# A helical minibinder against glutathione S-transferase mdpJ

This site on mdpJ, a glutathione S-transferase from *Emericella nidulans*, is a broad, mostly nonpolar surface interrupted by hydroxyls, acidic side chains and exposed loop backbone. A binder has to cover the greasy parts closely without stranding polar groups away from both water and a partner. All structures and outcomes here are computed predictions, plausible but never checked by measurement.

Target sequence: MSFGTLYTHNPTPRSTTLIALAKLHNLDVKIIHAEKKNKEAFEELCRYNPLGQVPTFVGADGFVLSECIPLTLYCNDERSSLRILQWMSFANSDLFPAVGGVFLPRIGQRQIIQQDDGDSLRAMLQRCKYLDEHLKRSRYLVGESITIADFFAASLLMGAFAAFRRSMQERFGALCSWYDGVLEIGWFKKVAGGVPDLGLELEIPEDIKW

Starting binder, 73 residues: SSSFARVYEALFEEMINLVKFYRGKNPAIAQALLDIVKGFMKGMSGFLSKESLEKLDLSDDDRKYFLKELGLD

Predicted structure:
Amino acid sequence: MSFGTLYTHNPTPRSTTLIALAKLHNLDVKIIHAEKKNKEAFEELCRYNPLGQVPTFVGADGFVLSECIPLTLYCNDERSSLRILQWMSFANSDLFPAVGGVFLPRIGQRQIIQQDDGDSLRAMLQRCKYLDEHLKRSRYLVGESITIADFFAASLLMGAFAAFRRSMQERFGALCSWYDGVLEIGWFKKVAGGVPDLGLELEIPEDIKW
Amino acid sequence: SSSFARVYEALFEEMINLVKFYRGKNPAIAQALLDIVKGFMKGMSGFLSKESLEKLDLSDDDRKYFLKELGLD
Repeated sequence: MSFGTLYTHNPTPRSTTLIALAKLHNLDVKIIHAEKKNKEAFEELCRYNPLGQVPTFVGADGFVLSECIPLTLYCNDERSSLRILQWMSFANSDLFPAVGGVFLPRIGQRQIIQQDDGDSLRAMLQRCKYLDEHLKRSRYLVGESITIADFFAASLLMGAFAAFRRSMQERFGALCSWYDGVLEIGWFKKVAGGVPDLGLELEIPEDIKW
Repeated sequence: SSSFARVYEALFEEMINLVKFYRGKNPAIAQALLDIVKGFMKGMSGFLSKESLEKLDLSDDDRKYFLKELGLD
């Protein structure tokens, strides 16, 4: 029985490194090339990673890792740490740039590296939907107990909730409930203080598919 | 300081503490956390800086370590 499946594209530095580490540890890892042109493989990837991103690793027991995470986890006691790192990396590298691209222009800040407001809006909505779907099945990002990943991700969403509270609540019920719960945690509530409500509406053009 | 500044500085300190904890237990996790901290500082440059690290109650050895690893020396 294989140790798990790595969904990837043609060899990349990240995929090559992951494959090499698996071989070094004598782990039997199945490789699937999940480019969009490989319809069945891509659809299979999307069942585990709705964003269709590679690399994505799925363990034989159903444990899923996305993002570039160290492969030292092939023992059980590190899996929670890797999921924490996965969510922190997602929040820092994927979610927050999209949120910033939507939030900053709408409060008069103009230091946006991203080229198109429509692209940032789509990216933010997709990432919020991804989080919302996950949080329907998990009380916190990693499981039933709060971790640093929850505080980190919530902090990077503060701009979106401060600006677009109504829009967020209307679309992302589980995400909103999770966010409110994190902000009520004692030490975090004390540090955050009152979070402003800017009362802005998020106008989503009908042609944006997300 | 605003709510954003206070939150980001608190999280920065907690992440530094996590790196210290994992350095002696799992260097690979500690390095992954350091990479996230570096990215966090860059993305939050309006709130976080070398000063944010210098404010922390760190030993001289730890301060040198983080200045070097975060590219602040």

Two binder helices lie against the site. Each mutant is made from the best design so far, called the template, and compared with it. Target residues are labelled as such; all others are the binder's.

## The target's M88/F152 patch and E78 edge

The first mutant combines M15→A in helix 1 with I36→F in helix 2. Both original residues rest against target M88 and F152. It is inferior by the score, and the starting design remains the template. F36 keeps both partners, but A15 only grazes target F152. The larger ring probably fails to make up for the lost methionine, although the two effects cannot be separated.

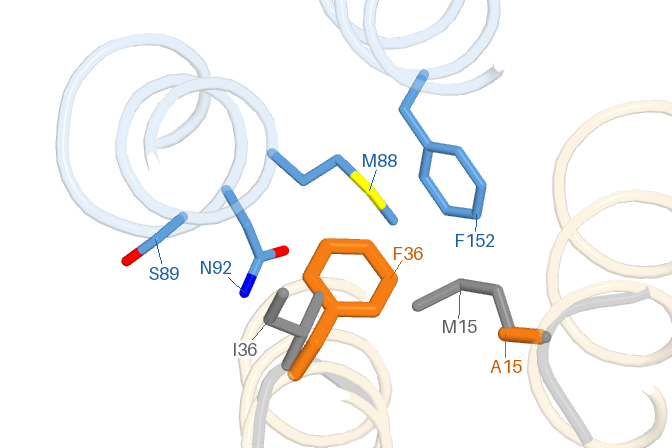
M15→A and I36→F beside target M88, S89, N92 and F152, with old side chains gray, new ones orange and target residues blue. These views use one predicted model apiece and draw its polar contacts as dashes; the description keeps to bonds found in a majority of the models.

N26→S changes a loop residue that hydrogen-bonds to target E78, while I29→K changes a helix 2 residue lying on target L85. By the score this pair is superior, and it becomes the template. S26 makes no lasting contact, whereas K29 forms a salt bridge with target E78 and both touches and hydrogen-bonds to target S81. A long, positive side chain plausibly suits this acidic edge better than a branched hydrocarbon does.

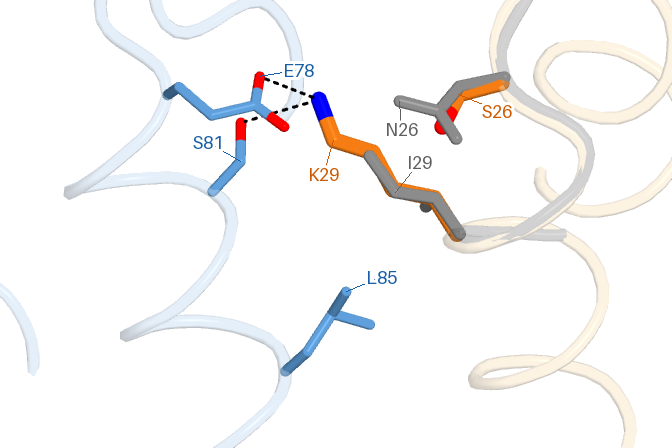
N26→S and I29→K with target E78, S81 and L85.

## Helix 1 and the adjoining loop

Next, L11→I alters a residue that sits against target F151, and G24→P alters a loop position with no stable partner. The score is essentially unchanged, so neither is kept. I11 reaches target F152 and F188 as well as F151. Either this wider aromatic contact is worth little, or the proline offsets it.

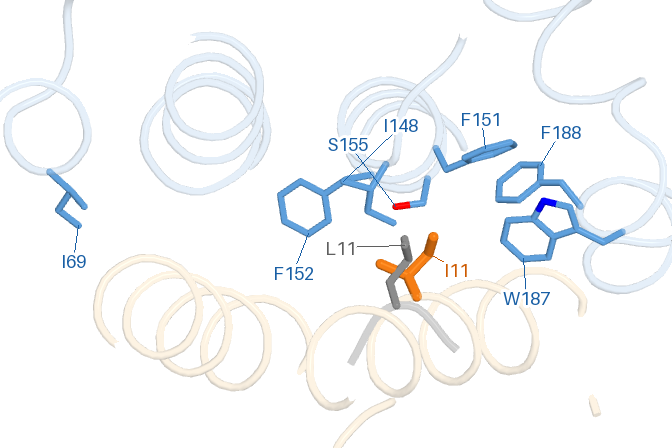
L11→I among target I148, F151, F152, W187 and F188.

L11→I is then paired with S3→A. The leucine touches target F151, and the serine hydrogen-bonds to the backbone of target A192 and G194. This mutant is slightly superior by the score, and both mutations carry forward. A3 nestles against target A192 and V195, while I11 again meets target F151, F152 and F188. Nonpolar packing appears to be an adequate substitute for the serine's hydrogen bonds, though the small gain could come from either mutation.

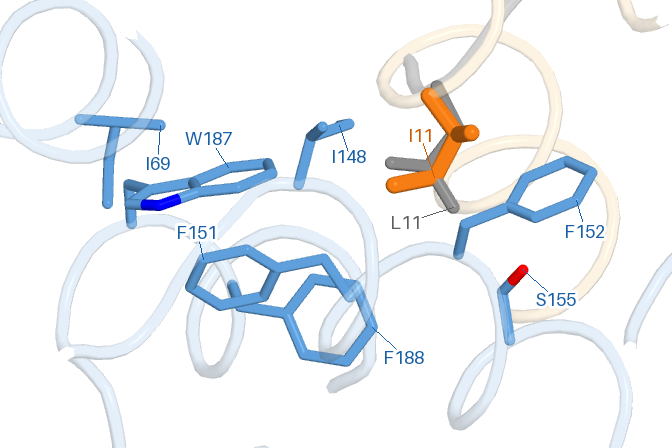
L11→I with target F151, F152, S155 and F188.

A3→P replaces the alanine on target A192 and V195, together with K25→R and G46→M at loop positions that have no persistent contacts. The combination proves inferior by the score and is dropped. P3 adds target G194, R25 pairs with target D61 and lies on target F63 and Y74, and M46 brushes target Q109. Elsewhere, E14 approaches the like charge of target E67, I11 leaves target F188, and F40 loses a backbone hydrogen bond with target N92. These costs may outweigh the new contacts.

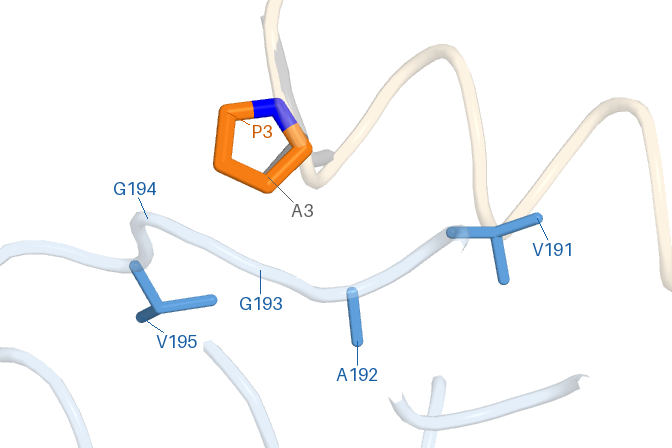
A3→P beside target residues V191 through V195.

N17→K and G24→P both alter residues that lack a steady hold on the target. By the score the result is inferior, and the template stands. Neither new residue engages the target, so direct contacts do not explain the decline. I11 does slip off target F188, and I36 off target N92, perhaps because proline restricts the loop between the helices.

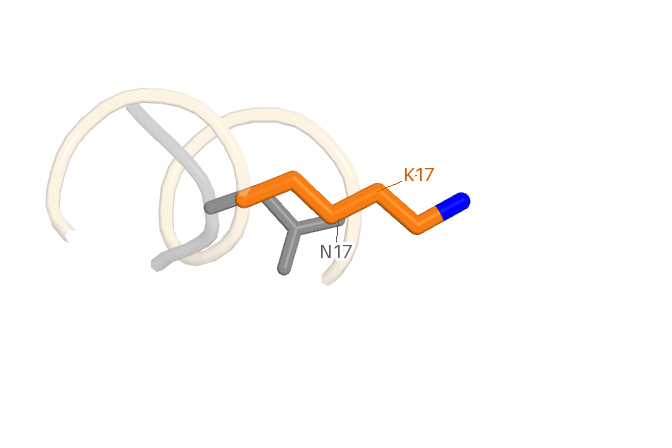
N17→K, with no target residue near enough to be drawn.

## The target's face around S155 and V191

V7→M and Y8→T change neighbours in helix 1. V7 is surrounded by target S155, M158, F188, V191 and A192, and Y8 leans on target S155. The mutant is far inferior by the score and is discarded. It cannot be placed reliably on the target, so there are no new contacts to interpret. Methionine may overfill the valine's niche, or threonine may remove useful aromatic surface and weaken the helix.

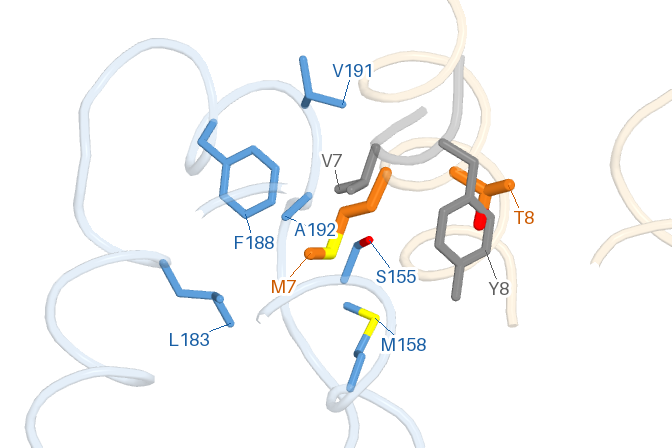
V7→M and Y8→T with target S155, M158, F188, V191 and A192.

Another mutant joins R6→N to M44→F. R6 touches target V191 and hydrogen-bonds to the backbone of target V191 and G193, while M44 contacts target F96. This pair is inferior by the score and is not retained. N6 holds only target V191, and A3 loses target A192 and V195, even as F44 gains target L156. Asparagine may be too short to secure this end of helix 1 against the target loop.

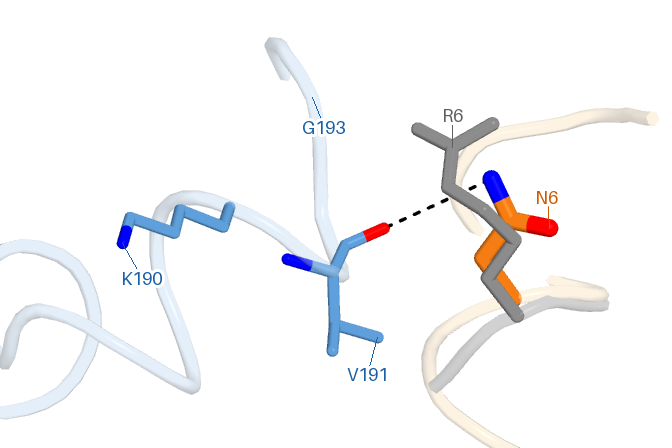
R6→N near target K190, V191 and G193.

A3→P is next combined with I11→V. The alanine contacts target A192 and V195, and the isoleucine spans target F151, F152 and F188. The result is probably inferior by the score, which leaves the template in place. P3 again adds target G194, but V11 retains only target F152. Valine may underfill the aromatic pocket, although the proline could also contribute.

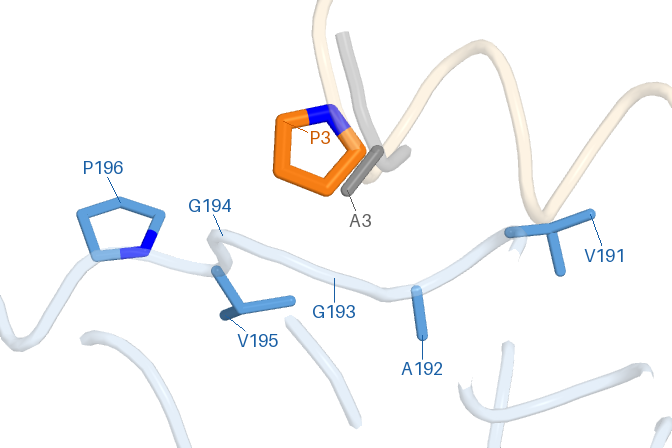
A3→P alongside target residues V191 through P196.

I11→W changes the same pocket residue, and F21→I replaces a ring resting on target F63. By the score the mutant is about level with the template, and it is not adopted. W11 contacts target P13, I148, F151, F152 and W187 and hydrogen-bonds to target S155. The binder shifts, placing I21 on target E67 and P70 and separating V7 from target S155. The pocket seems able to accept a large ring, with the gains perhaps cancelled by the shift or the loss of F21.

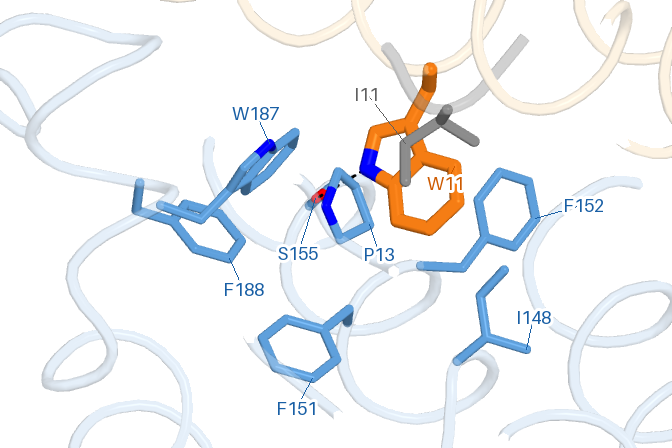
I11→W among target P13, I148, F151, F152, S155 and W187.

## The target's F63/Y74 flank

F21→I now comes with K29→V. F21 lies on target F63, while K29 forms its salt bridge with target E78 and touches target S81 and L85. Inferior by the score, this mutant is set aside. I21 finds target F63, L65, C68 and L71, and V29 meets target Y74 and L85. Since F21→I also occurs in a neutral mutant, the lost salt bridge is the likelier cause.

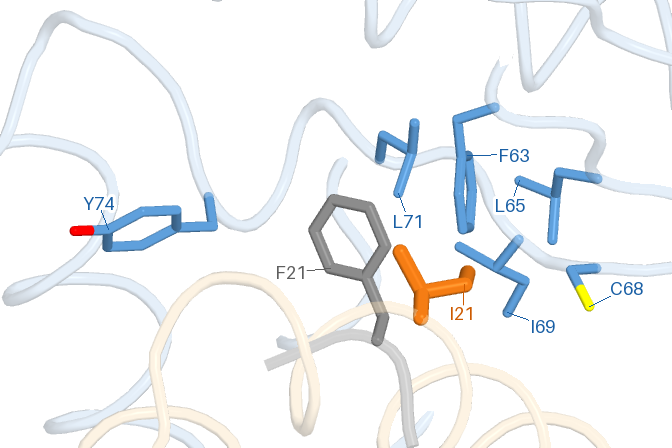
F21→I with target F63, L65, C68 and L71.

N17→K is paired with Y22→L. N17 has no regular partner, and Y22 only skims target L73 and S81. The pair is slightly superior by the score and becomes the template. K17 stays free, L22 settles against target Y74, and the distant F4 gains target F103, A162 and P196. Leucine may fit this flank more comfortably than tyrosine, but it is not tested without the lysine.

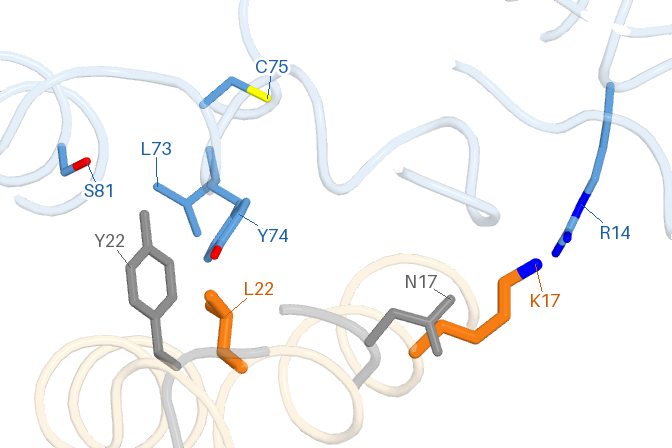
Y22→L and N17→K with target L73, Y74 and S81.

## Aromatic contacts and the binder's loops

I11→V, K29→I and S49→N are made together. I11 contacts target F151, F152 and F188, K29 bonds with target E78 and S81, and the loop residue S49 has no consistent contact. By the score this mutant is far inferior, and none of it is kept. V11 reaches only target F152, I29 scarcely meets target S81 and L85, and N49 remains unengaged. As in earlier mutants, an underfilled pocket and a missing salt bridge are plausible costs, and here they coincide.

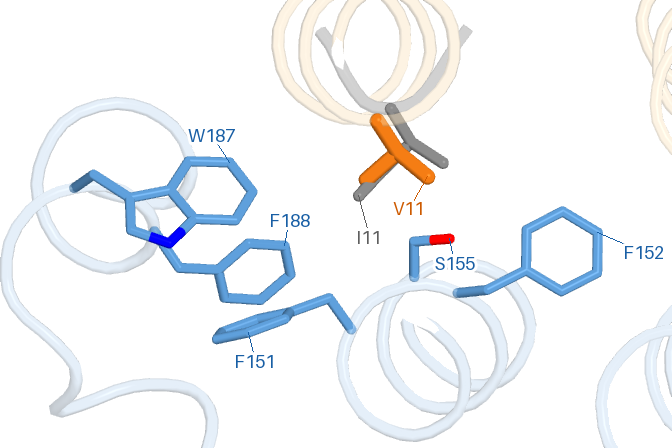
I11→V among target F151, F152, S155, W187 and F188.

A3→M accompanies F40→N and G43→F in helix 2. A3 touches target V195, and G43 grazes target F96. F40 covers target F152 and L156 and makes a backbone hydrogen bond with target N92. The outcome is far inferior by the score, so the template holds. M3 spreads onto target M158, A192 and P196, and F43 onto target N92, F96, P97 and I113. N40 still meets target N92 and F152 but loses L156. Burying an amide on a greasy surface is a likely penalty, though the added bulk elsewhere may also disturb the fit.

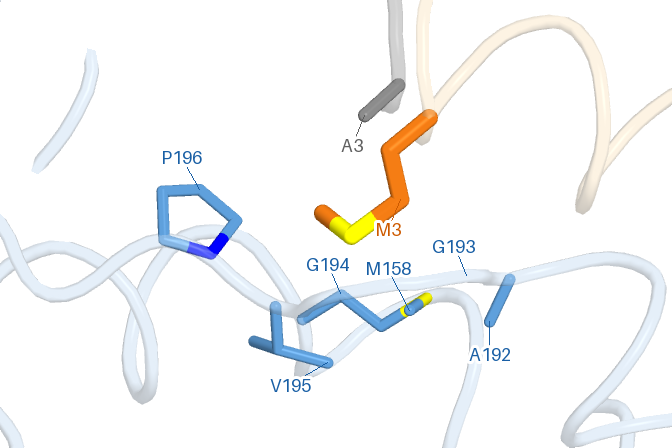
A3→M beside target M158, A192, V195 and P196.

F4→Y and F40→A alter a ring on each helix. F4 lies against target F103, M158, A162, V195 and P196, and F40 against target F152 and L156. The pair is inferior by the score and goes no further. Y4 keeps only target M158 and V195. A40 preserves the backbone hydrogen bond but, like N40, cannot reach target L156. This suggests that position 40 needs nonpolar bulk, although the tyrosine hydroxyl may carry its own cost.

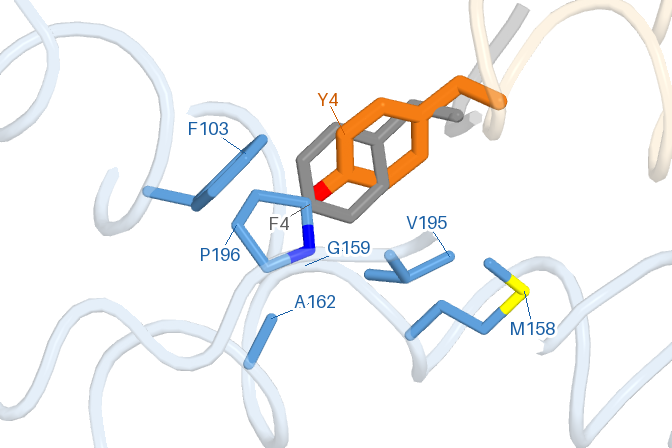
F4→Y with target F103, M158, A162, V195 and P196.

I16→V, K25→R and F47→Y are introduced together. I16 has no stable contact, K25 rests on target Y74, and F47 touches target L104 and Q109. By the score the mutant is slightly superior, and it becomes the template. V16 and Y47 make no lasting contacts, while R25 forms a salt bridge with target D61 and lies on target F63 and Y74. Arginine's flat, charged end suits an acid bordered by rings. However, the same contacts appear in an earlier, inferior mutant, so any benefit seems modest or dependent on context.

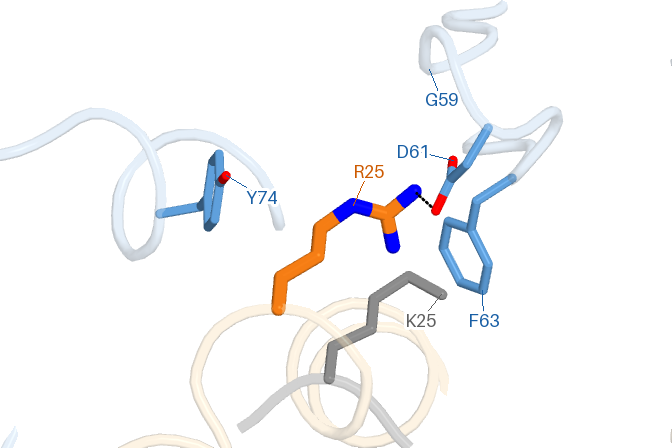
K25→R with target G59, D61, F63 and Y74.

## The whole interface

This last template is the best design overall. It carries S3→A, L11→I, I16→V, N17→K, Y22→L, K25→R, N26→S, I29→K and F47→Y. It is far superior to the start by the score, and its interface is predicted with confidence.

Final binder: SSAFARVYEAIFEEMVKLVKFLRGRSPAKAQALLDIVKGFMKGMSGYLSKESLEKLDLSDDDRKYFLKELGLD

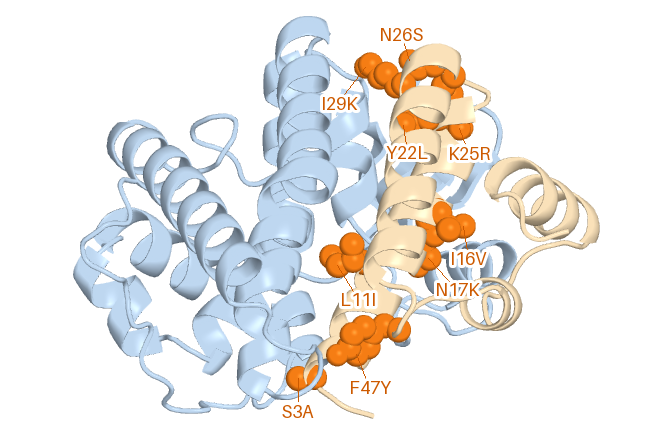
The final complex, with the target pale blue, the binder pale orange and side chains that differ from the start as orange spheres.

The predictions favor a closely fitted nonpolar core. V7 sits between target M158, F188 and V191, I11 spans target F151, F152 and F188, M15 and I36 cover target M88 and F152, and F40 extends to target L156. Near the target's V191 loop, they favor a small A3, an aromatic F4 and a long hydrogen-bond donor, R6. At the other end, they favor L22 against target Y74, with positive side chains at positions 29 and 25 facing target E78 and D61, respectively.

Because the mutations come in groups, the cautions are inferences. The predictions argue against shrinking positions 11, 15 or 40, making position 40 polar, replacing V7 and Y8 together, and trading K29 for a hydrocarbon. Prolines at positions 3 and 24 show no benefit, and extra peripheral contacts do not appear to repay losses in the core.